Tuning a nanobody against an Actinomadura DUF4352 protein

The target is a DUF4352 domain-containing protein from Actinomadura, possibly just one domain of it. The binding site consists mostly of loops, with some strand residues alongside.

Target sequence: MTARIAAALTVLGLALTACTNPLSSKAEPSPSKPQETPASPSAPAALQLGTPGTAATPYVAASVTALTYRQPLPGRRLPRTGFEWAGAEVETCMKRSANPAATVAVQAWSLRLPDGSTVQPEEPPATDYEVTLYPVNPRKLPAGACVRGWAVFEVPGKVRASGVVYKARESDSPIAPITWAIGD

The starting binder, a 121-residue nanobody: QVQLVESGGGLVQAGDSLRLSCAASGLTSSNYVMGWFRQAPGREREFVASIDWSDGSTYGTDSVKGRFAISRDNAKNTMYLQMNSLKPEDTAVYYCAAETQRGPWDFSVYWGQGTQVTVSS

The predicted pose of the binder on its target:
């Protein structure tokens, strides 16, 4: 190639002028661009229960899944007046962990109500429930291991949650929120 | 403000050694992991090695085991990657990254600018 700039001349014809541009600069824009529709480009649609989502950082990768939803969820103690217990059976499977301090706990899970509000999980003793609870206290999860259990929520009576949400507490987390739709 | 600055890259011959450095500032606790990633032309960025800043434990990918060693100097808040027996396939831009965990499954991640390592024939 040698500074046989002749090839650069071809590029130059592109670069110096007519093209300012990623790739299709000189040609009129293709009419096939779907950007004319108002885009909500960011978040994927809610998943179906049982469909795994991916949560990852540079050091950690996991499969996270909301498996099953129950409302009411039977338990040993009564909820507050006007409320009922709900539960989501959830699972995290660690695929890669180059951060050996990485932990999982129920606080990453929440419910979304139809009015757009969220409900944070309860932290009850395991003896309150017949079902196996998702860890309330932080638990290290090595690569190749899974943890599955129920997250418990106190929801307003006669209100069915619309989604299960997996979300970091802080908004600047590299792990995007994942939502599973709760059907009727 | 967290900053990570890599240095020590360069052009070397196969079989040579290099030591990369990553100087960190703005990290106020020891509860983080710090490590090295690399990206060869036309390939995805891949994990190389890491060190848990709280206890010094290390983890490295299989392809560099026995040849690369990660270490730290706590007083200088600096991490090192000693690369021995370099091969042409080690040619890449090497990036420093730090990851803190603020709560269960809640992370902050910081990246350096990268340093080029080129290993010839």
């Amino acid at each position: 190639m040698t500074a046989r700039i002749a090839a650069a001349l071809t590029v130059l014809g592109l670069a110096l002028t007519a093209c300012t541009n990623p790739l299709s600069s000189k040609a009129e824009p293709s009419p096939s661009k779907p950007q004319e529709t108002p885009a909500s480009p960011s978040a994927p649609a809610a998943l179906q229960l049982g469909t795994p989502g991916t949560a990852a950082t540079p050091y950690v990768a996991a499969s996270v899944t909301a498996l099953t939803y129950r409302q009411p969820l039977p338990g040993r103690r009564l909820p507050r007046t006007g409320f009922e217990w709900a539960g989501a059976e959830v699972e995290t499977c660690m695929k890669r962990s180059a951060n050996p301090a990485a932990t999982v706990a129920v606080q990453a899970w929440s419910l979304r109500l139809p009015d757009g509000s969220t409900v944070q999980p309860e932290e009850p003793p395991a003896t309150d429930y017949e079902v196996t609870l998702y860890p309330v206290n932080p638990r290290k999860l090595p690569a190749g291991a899974c943890v599955r259990g129920w997250a418990v929520f106190e929801v307003p009576g006669k209100v069915r949650a619309s989604g299960v949400v997996y979300k970091a507490r802080e908004s600047d987390s590299p792990i995007a929120p994942i939502t599973w739709a709760i059907g009727d | 403000q967290v900053q990570l600055v890599e240095s020590g890259g360069g052009l070397v011959q196969a079989g040579d050694s290099l030591r990369l450095s990553c100087a960190a500032s703005g990290l106020t606790s020891s509860n983080y992991v710090m490590g090295w990633f690399r990206q060869a032309p036309g390939r995805e960025r891949e994990f190389v090695a890491s060190i848990d800043w709280s206890d010094g434990s290390t983890y490295g990918t299989d392809s560099v085991k026995g040849r690369f060693a990660i270490s730290r100097d706590n007083a200088k808040n600096t991490m090192y990657l000693q690369m021995n027996s370099l091969k042409p396939e080690d040619t890449a831009v090497y990036y420093c990254a730090a990851e803190t965990q603020r709560g269960p499954w809640d992370f902050s991640v910081y990246w350096g600018q990268g340093t080029q390592v080129t290993v010839s024939s």

Numbering runs sequentially along each chain, with no antibody scheme. The site includes the target's T57–V60, A98–A105 and A168–I175 stretches. Every structure and outcome here is a computed prediction, untested by experiment. Each trial mutates the best design so far and is compared with it.

Trial 1. Q: The binder's CDR3 residue E99 hydrogen bonds to target T57 and N99 and rests against T57 and Y59. Does E99G make the binder less sticky? A: Yes, it is predicted to be far less sticky. No reliable pose emerges, probably because glycine has no side chain to make those bonds.

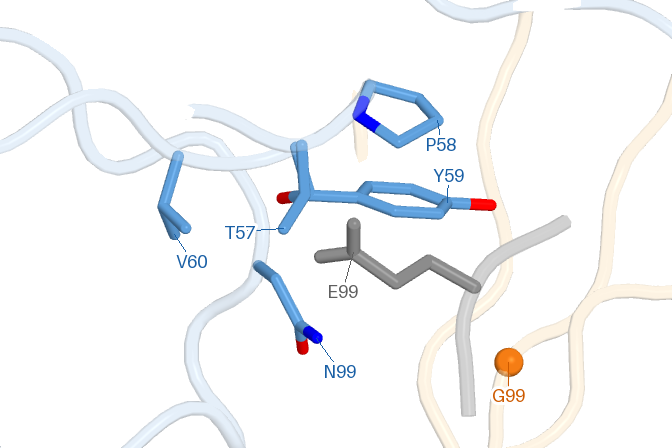
E99G near target T57, Y59 and N99, with the old side chain gray, the new one orange and target residues blue. Throughout, dashed lines are the polar contacts of just the one model drawn; some don't hold up in repeat predictions, and the text doesn't count them.

Trial 2. Q: F107, in CDR3, lies against target T57, A102 and I175. Is F107Y likely to gain or lose affinity? A: It is predicted to lose affinity. The binder shifts, and its tyrosine keeps T57 and forms backbone hydrogen bonds with target R169 and S171, but leaves A102 and I175. The added hydroxyl may be unwelcome in this largely nonpolar spot.

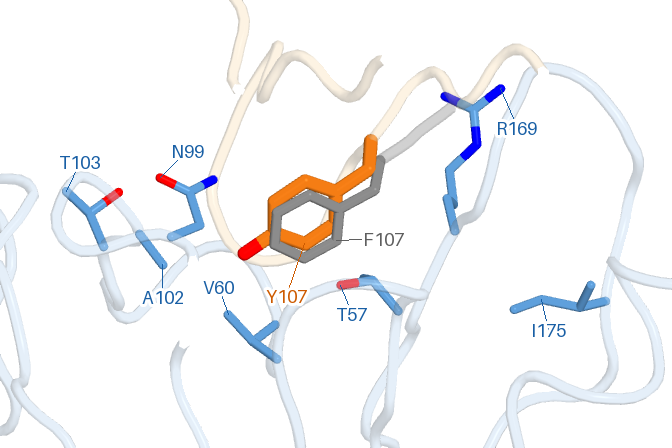
F107Y with target T57, A102, R169 and I175.

Trial 3. Q: The backbone of G35, in CDR1, hydrogen bonds to target Y59. In a word or two, what does G35L do to binding? A: Steep decline, by prediction. The complex has no dependable arrangement. Leucine plausibly fills space that the target's tyrosine needs.

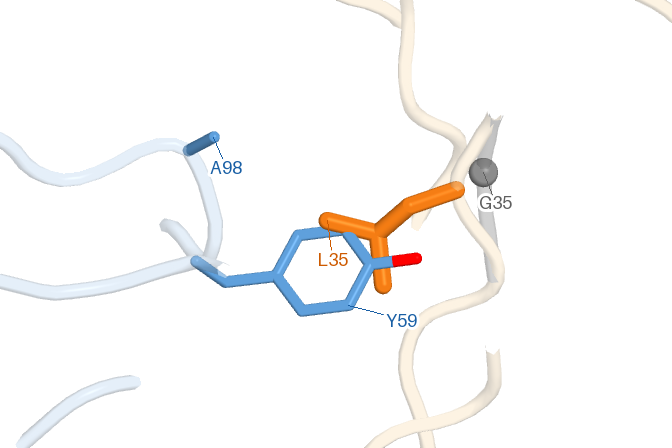
G35L laid onto the earlier pose, beside target Y59 and A98.

Trial 4. Q: Besides the G35 backbone bond to target Y59, the binder has CDR3's R102 touching target E170 and forming a salt bridge with D172. Is G35T/R102K enhancing, neutral or detrimental? A: Strongly detrimental to predicted affinity, with no settled pose. Lysine keeps the charge, and threonine may crowd the target's tyrosine as suspected for leucine, but the two effects cannot be separated.

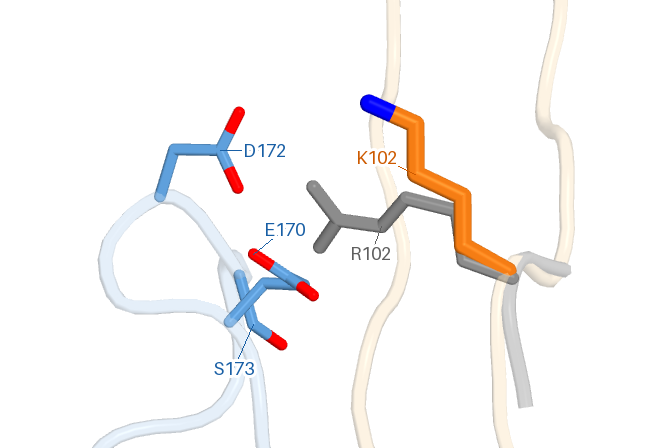
R102K laid onto the earlier pose, near target E170, D172 and S173.

Trial 5. Q: Binder E99 reaches target T57, Y59 and N99. Following E99D, how does the design compare with the best so far? A: It is expected to bind much worse, and cannot be placed with confidence. Aspartate has the same charge but is one carbon shorter, so together with the glycine result, this suggests that reach matters.

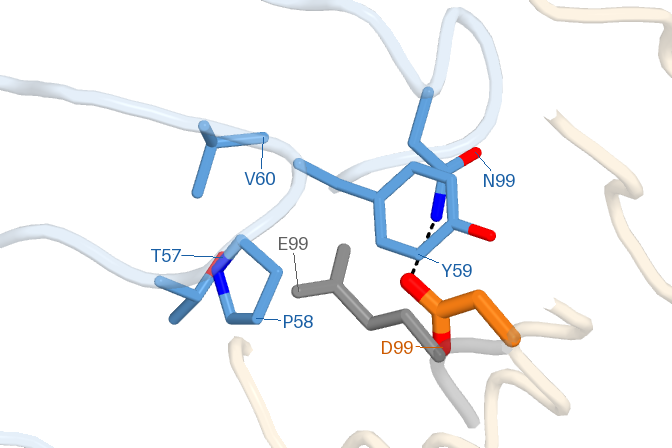
E99D among target T57, Y59 and N99.

Trial 6. Q: S108, in CDR3, makes no lasting contact with the target. Does S108Y make the binder less sticky? A: Yes, much less in the prediction, which finds no trustworthy pose. The contacts do not explain this, though a bulky ring might disturb the loop.

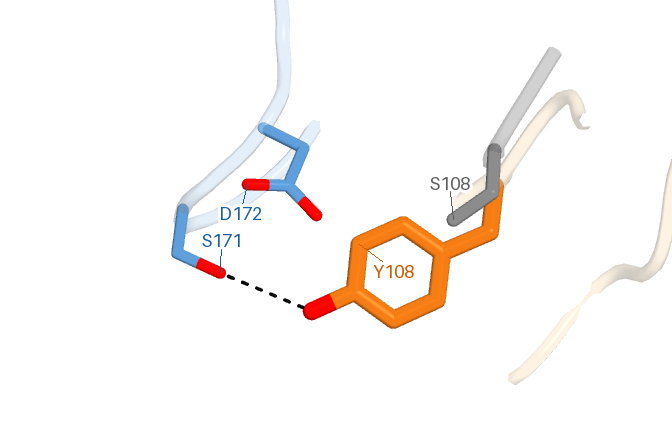
S108Y near target S171 and D172.

Trial 7. Q: CDR2's S50 touches target Y59 and hydrogen bonds to the backbone of target A98. Should S50F gain or lose affinity? A: A loss is predicted, and the pose becomes uncertain. Phenylalanine cannot make that bond and is probably too large to sit beside the target's tyrosine.

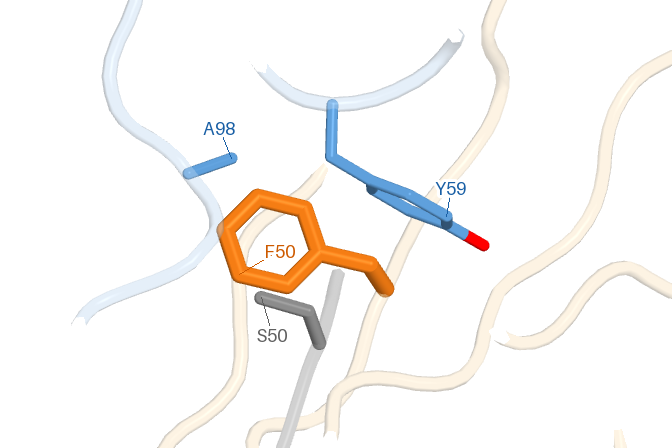
S50F beside target Y59 and A98.

Trial 8. Q: The ring of binder F107 contacts target T57, A102 and I175. What is the predicted consequence of F107T? A: Decline. No convincing pose is found. Threonine is smaller and more polar, and likely cannot cover the same surface.

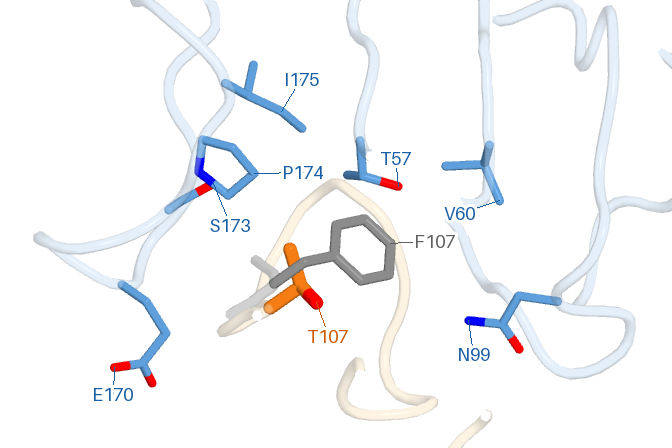
F107T with target T57, V60 and I175.

Trial 9. Q: CDR3's W105 nestles among target A55, V60, A62, M94, V104, Y166 and I175, hydrogen bonds to Y166, and pairs backbones with T103. Is W105M enhancing, neutral or detrimental? A: Enhancing, as modelled, and it is carried forward. Methionine touches just target Y166 and I175, so the contacts alone do not explain the gain. A flexible hydrophobic chain may fit more comfortably than a rigid indole.

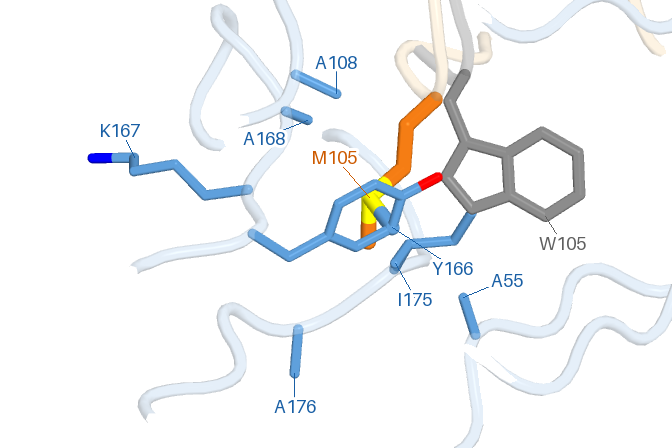
W105M with target A55, Y166 and I175.

Trial 10. Q: Q101, in CDR3, now touches target A102 and hydrogen bonds to both the backbone and side chain of T103. After Q101P, how does binding compare? A: It is predicted to be better, so proline joins M105. The binder shifts, its proline meets target A101, and its S50 and Y59 lose hold of target A98. Since hydrogen bonds are given up, the benefit may come from proline stiffening the loop in a useful shape.

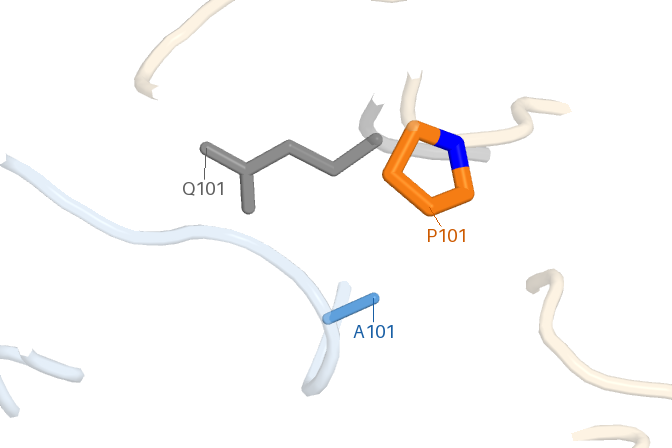
Q101P near target A101, with the old binder laid onto the new pose.

Trial 11. Q: P104, in CDR3, leans on target V104 and A105. Does P104T make the binder less sticky? A: Yes, less sticky by prediction. Threonine keeps those contacts, but the pose moves: binder D106 gains a hydrogen bond to target S173, while binder F107 leaves target I175. The proline ring may help position the rest of the loop.

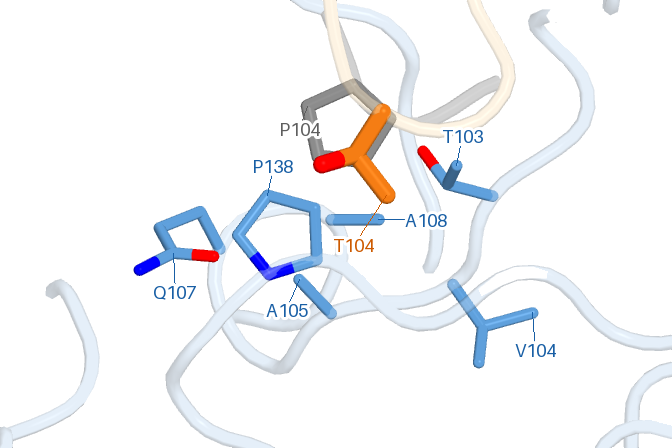
P104T near target V104, A105 and P138, with the old binder laid onto the new pose.

Trial 12. Q: In CDR2, D52 touches target P100, while the binder's own Y59 no longer has a steady partner. Is D52S/Y59N likely to gain or lose affinity? A: A gain is predicted, and both mutations are kept. In a shifted pose, binder S52 touches target N99 and hydrogen bonds to its backbone. Binder D55 and S57 also bond to that asparagine, as binder E99 releases it. The new asparagine at binder position 59 makes no lasting contact. A small serine may let this polar network form, but neither mutation is tested alone.

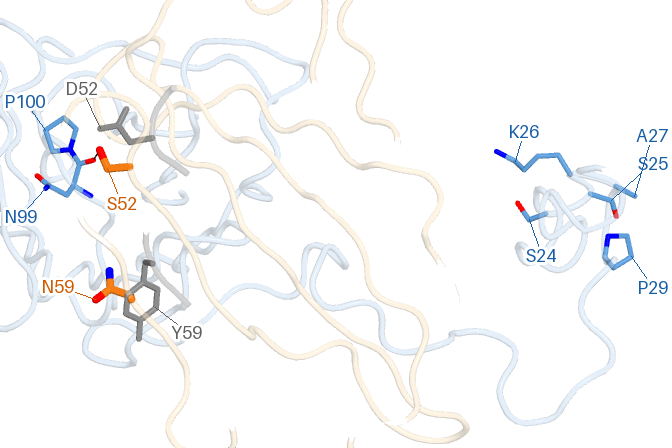
D52S/Y59N with target N99, P100 and residues from S24 to P29.

Trial 13. Q: Binder P104 now contacts target V104, A105 and P138. Briefly, what does P104G do to binding? A: Sharp decline, as computed. Glycine forms a backbone hydrogen bond with target T103 but loses proline's packing. The pose shifts, and binder S52 loses target N99. As with threonine, removing the ring probably loosens the loop, and glycine also gives up the nonpolar contact.

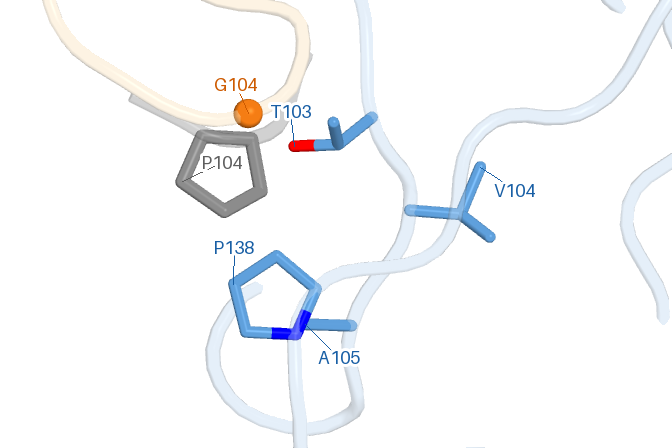
P104G with target T103, V104, A105 and P138.

Trial 14. Q: CDR2's D55 and S57 both hydrogen bond to target N99. Is D55E/S57D enhancing, neutral or detrimental? A: Detrimental to predicted affinity. Binder E55 only grazes target P100, and binder D57 finds no stable partner. As the pose shifts, binder S52 also leaves target N99, although binder E99 regains it. Extra length or extra charge could be what upsets the network.

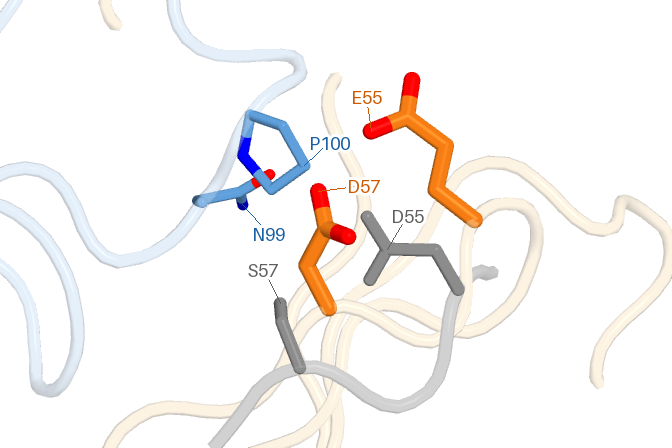
D55E/S57D near target N99 and P100.

Trial 15. Q: Binder S52 hydrogen bonds to the backbone of target N99, and binder S57 bonds to the same residue. Following S52Q/S57Q, how does binding compare? A: It is expected to be worse. Binder Q52 rests on target P100, Q57 has no consistent contact, and D55 loses its bond to target N99, which returns to binder E99. Glutamine is polar but may be too long here, though the blame cannot be assigned to either position.

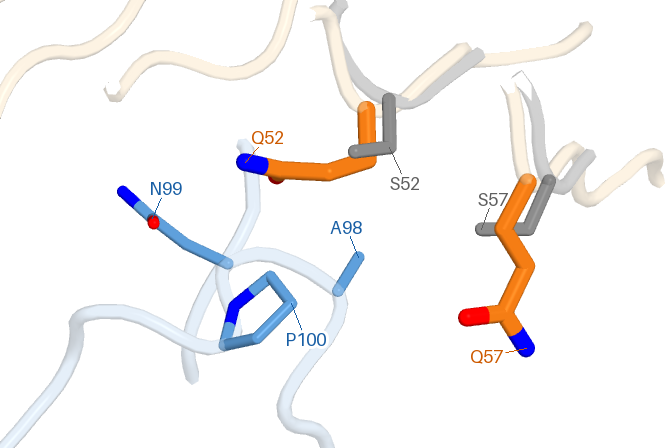
S52Q/S57Q near target A98, N99 and P100.

Trial 16. Q: Binder F107 now sits against target T57, V60, A102 and I175. Does F107L make the binder less sticky? A: Yes, far less sticky in the prediction, with no reliable pose. Leucine is hydrophobic too, so greasiness alone seems insufficient. Taken with tyrosine and threonine, this points to a flat ring without a hydroxyl.

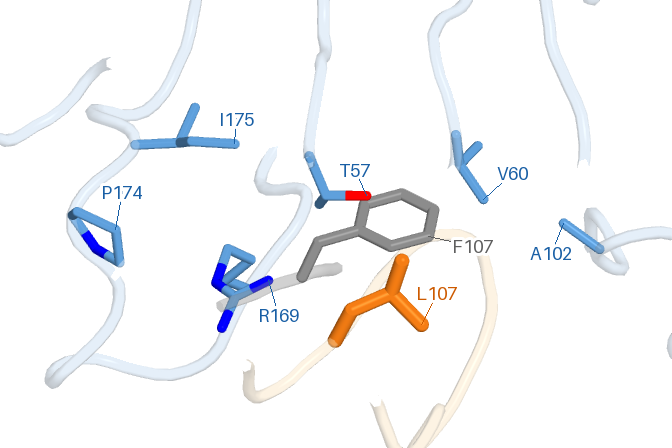
F107L with target T57, V60, A102 and I175.

The best design overall comes from trial 12 and carries D52S/Y59N/Q101P/W105M. It is predicted to bind far better than the starting design, with a confidently modelled interface.

Final sequence: QVQLVESGGGLVQAGDSLRLSCAASGLTSSNYVMGWFRQAPGREREFVASISWSDGSTNGTDSVKGRFAISRDNAKNTMYLQMNSLKPEDTAVYYCAAETPRGPMDFSVYWGQGTQVTVSS

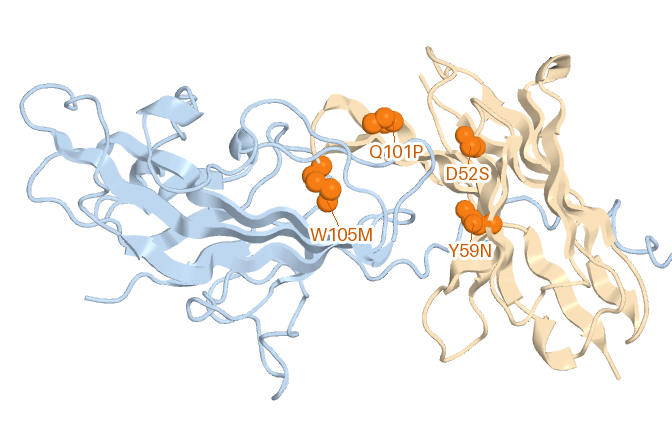
The final complex, with the target pale blue, the binder pale orange and side chains changed from the start as orange spheres.

So what does this target want? The predictions favor room around its Y59, with binder G35 and S50 staying small and E99 long enough to hydrogen bond to target T57. Binder F37 and W111 rest against target P58, though neither is varied here. Around target N99, the favored arrangement is short polar side chains at binder positions 52, 55 and 57.

In CDR3, the predictions favor prolines at 101 and 104, methionine over tryptophan at 105, and phenylalanine at 107 against target T57, V60, A102 and I175. Binder R102 retains its salt bridge to target D172, but is never tested alone. The changes to avoid, by prediction, are added bulk at binder positions 35, 50 and 108, shortening E99, replacing P104 or F107, and pairs of longer side chains around target N99.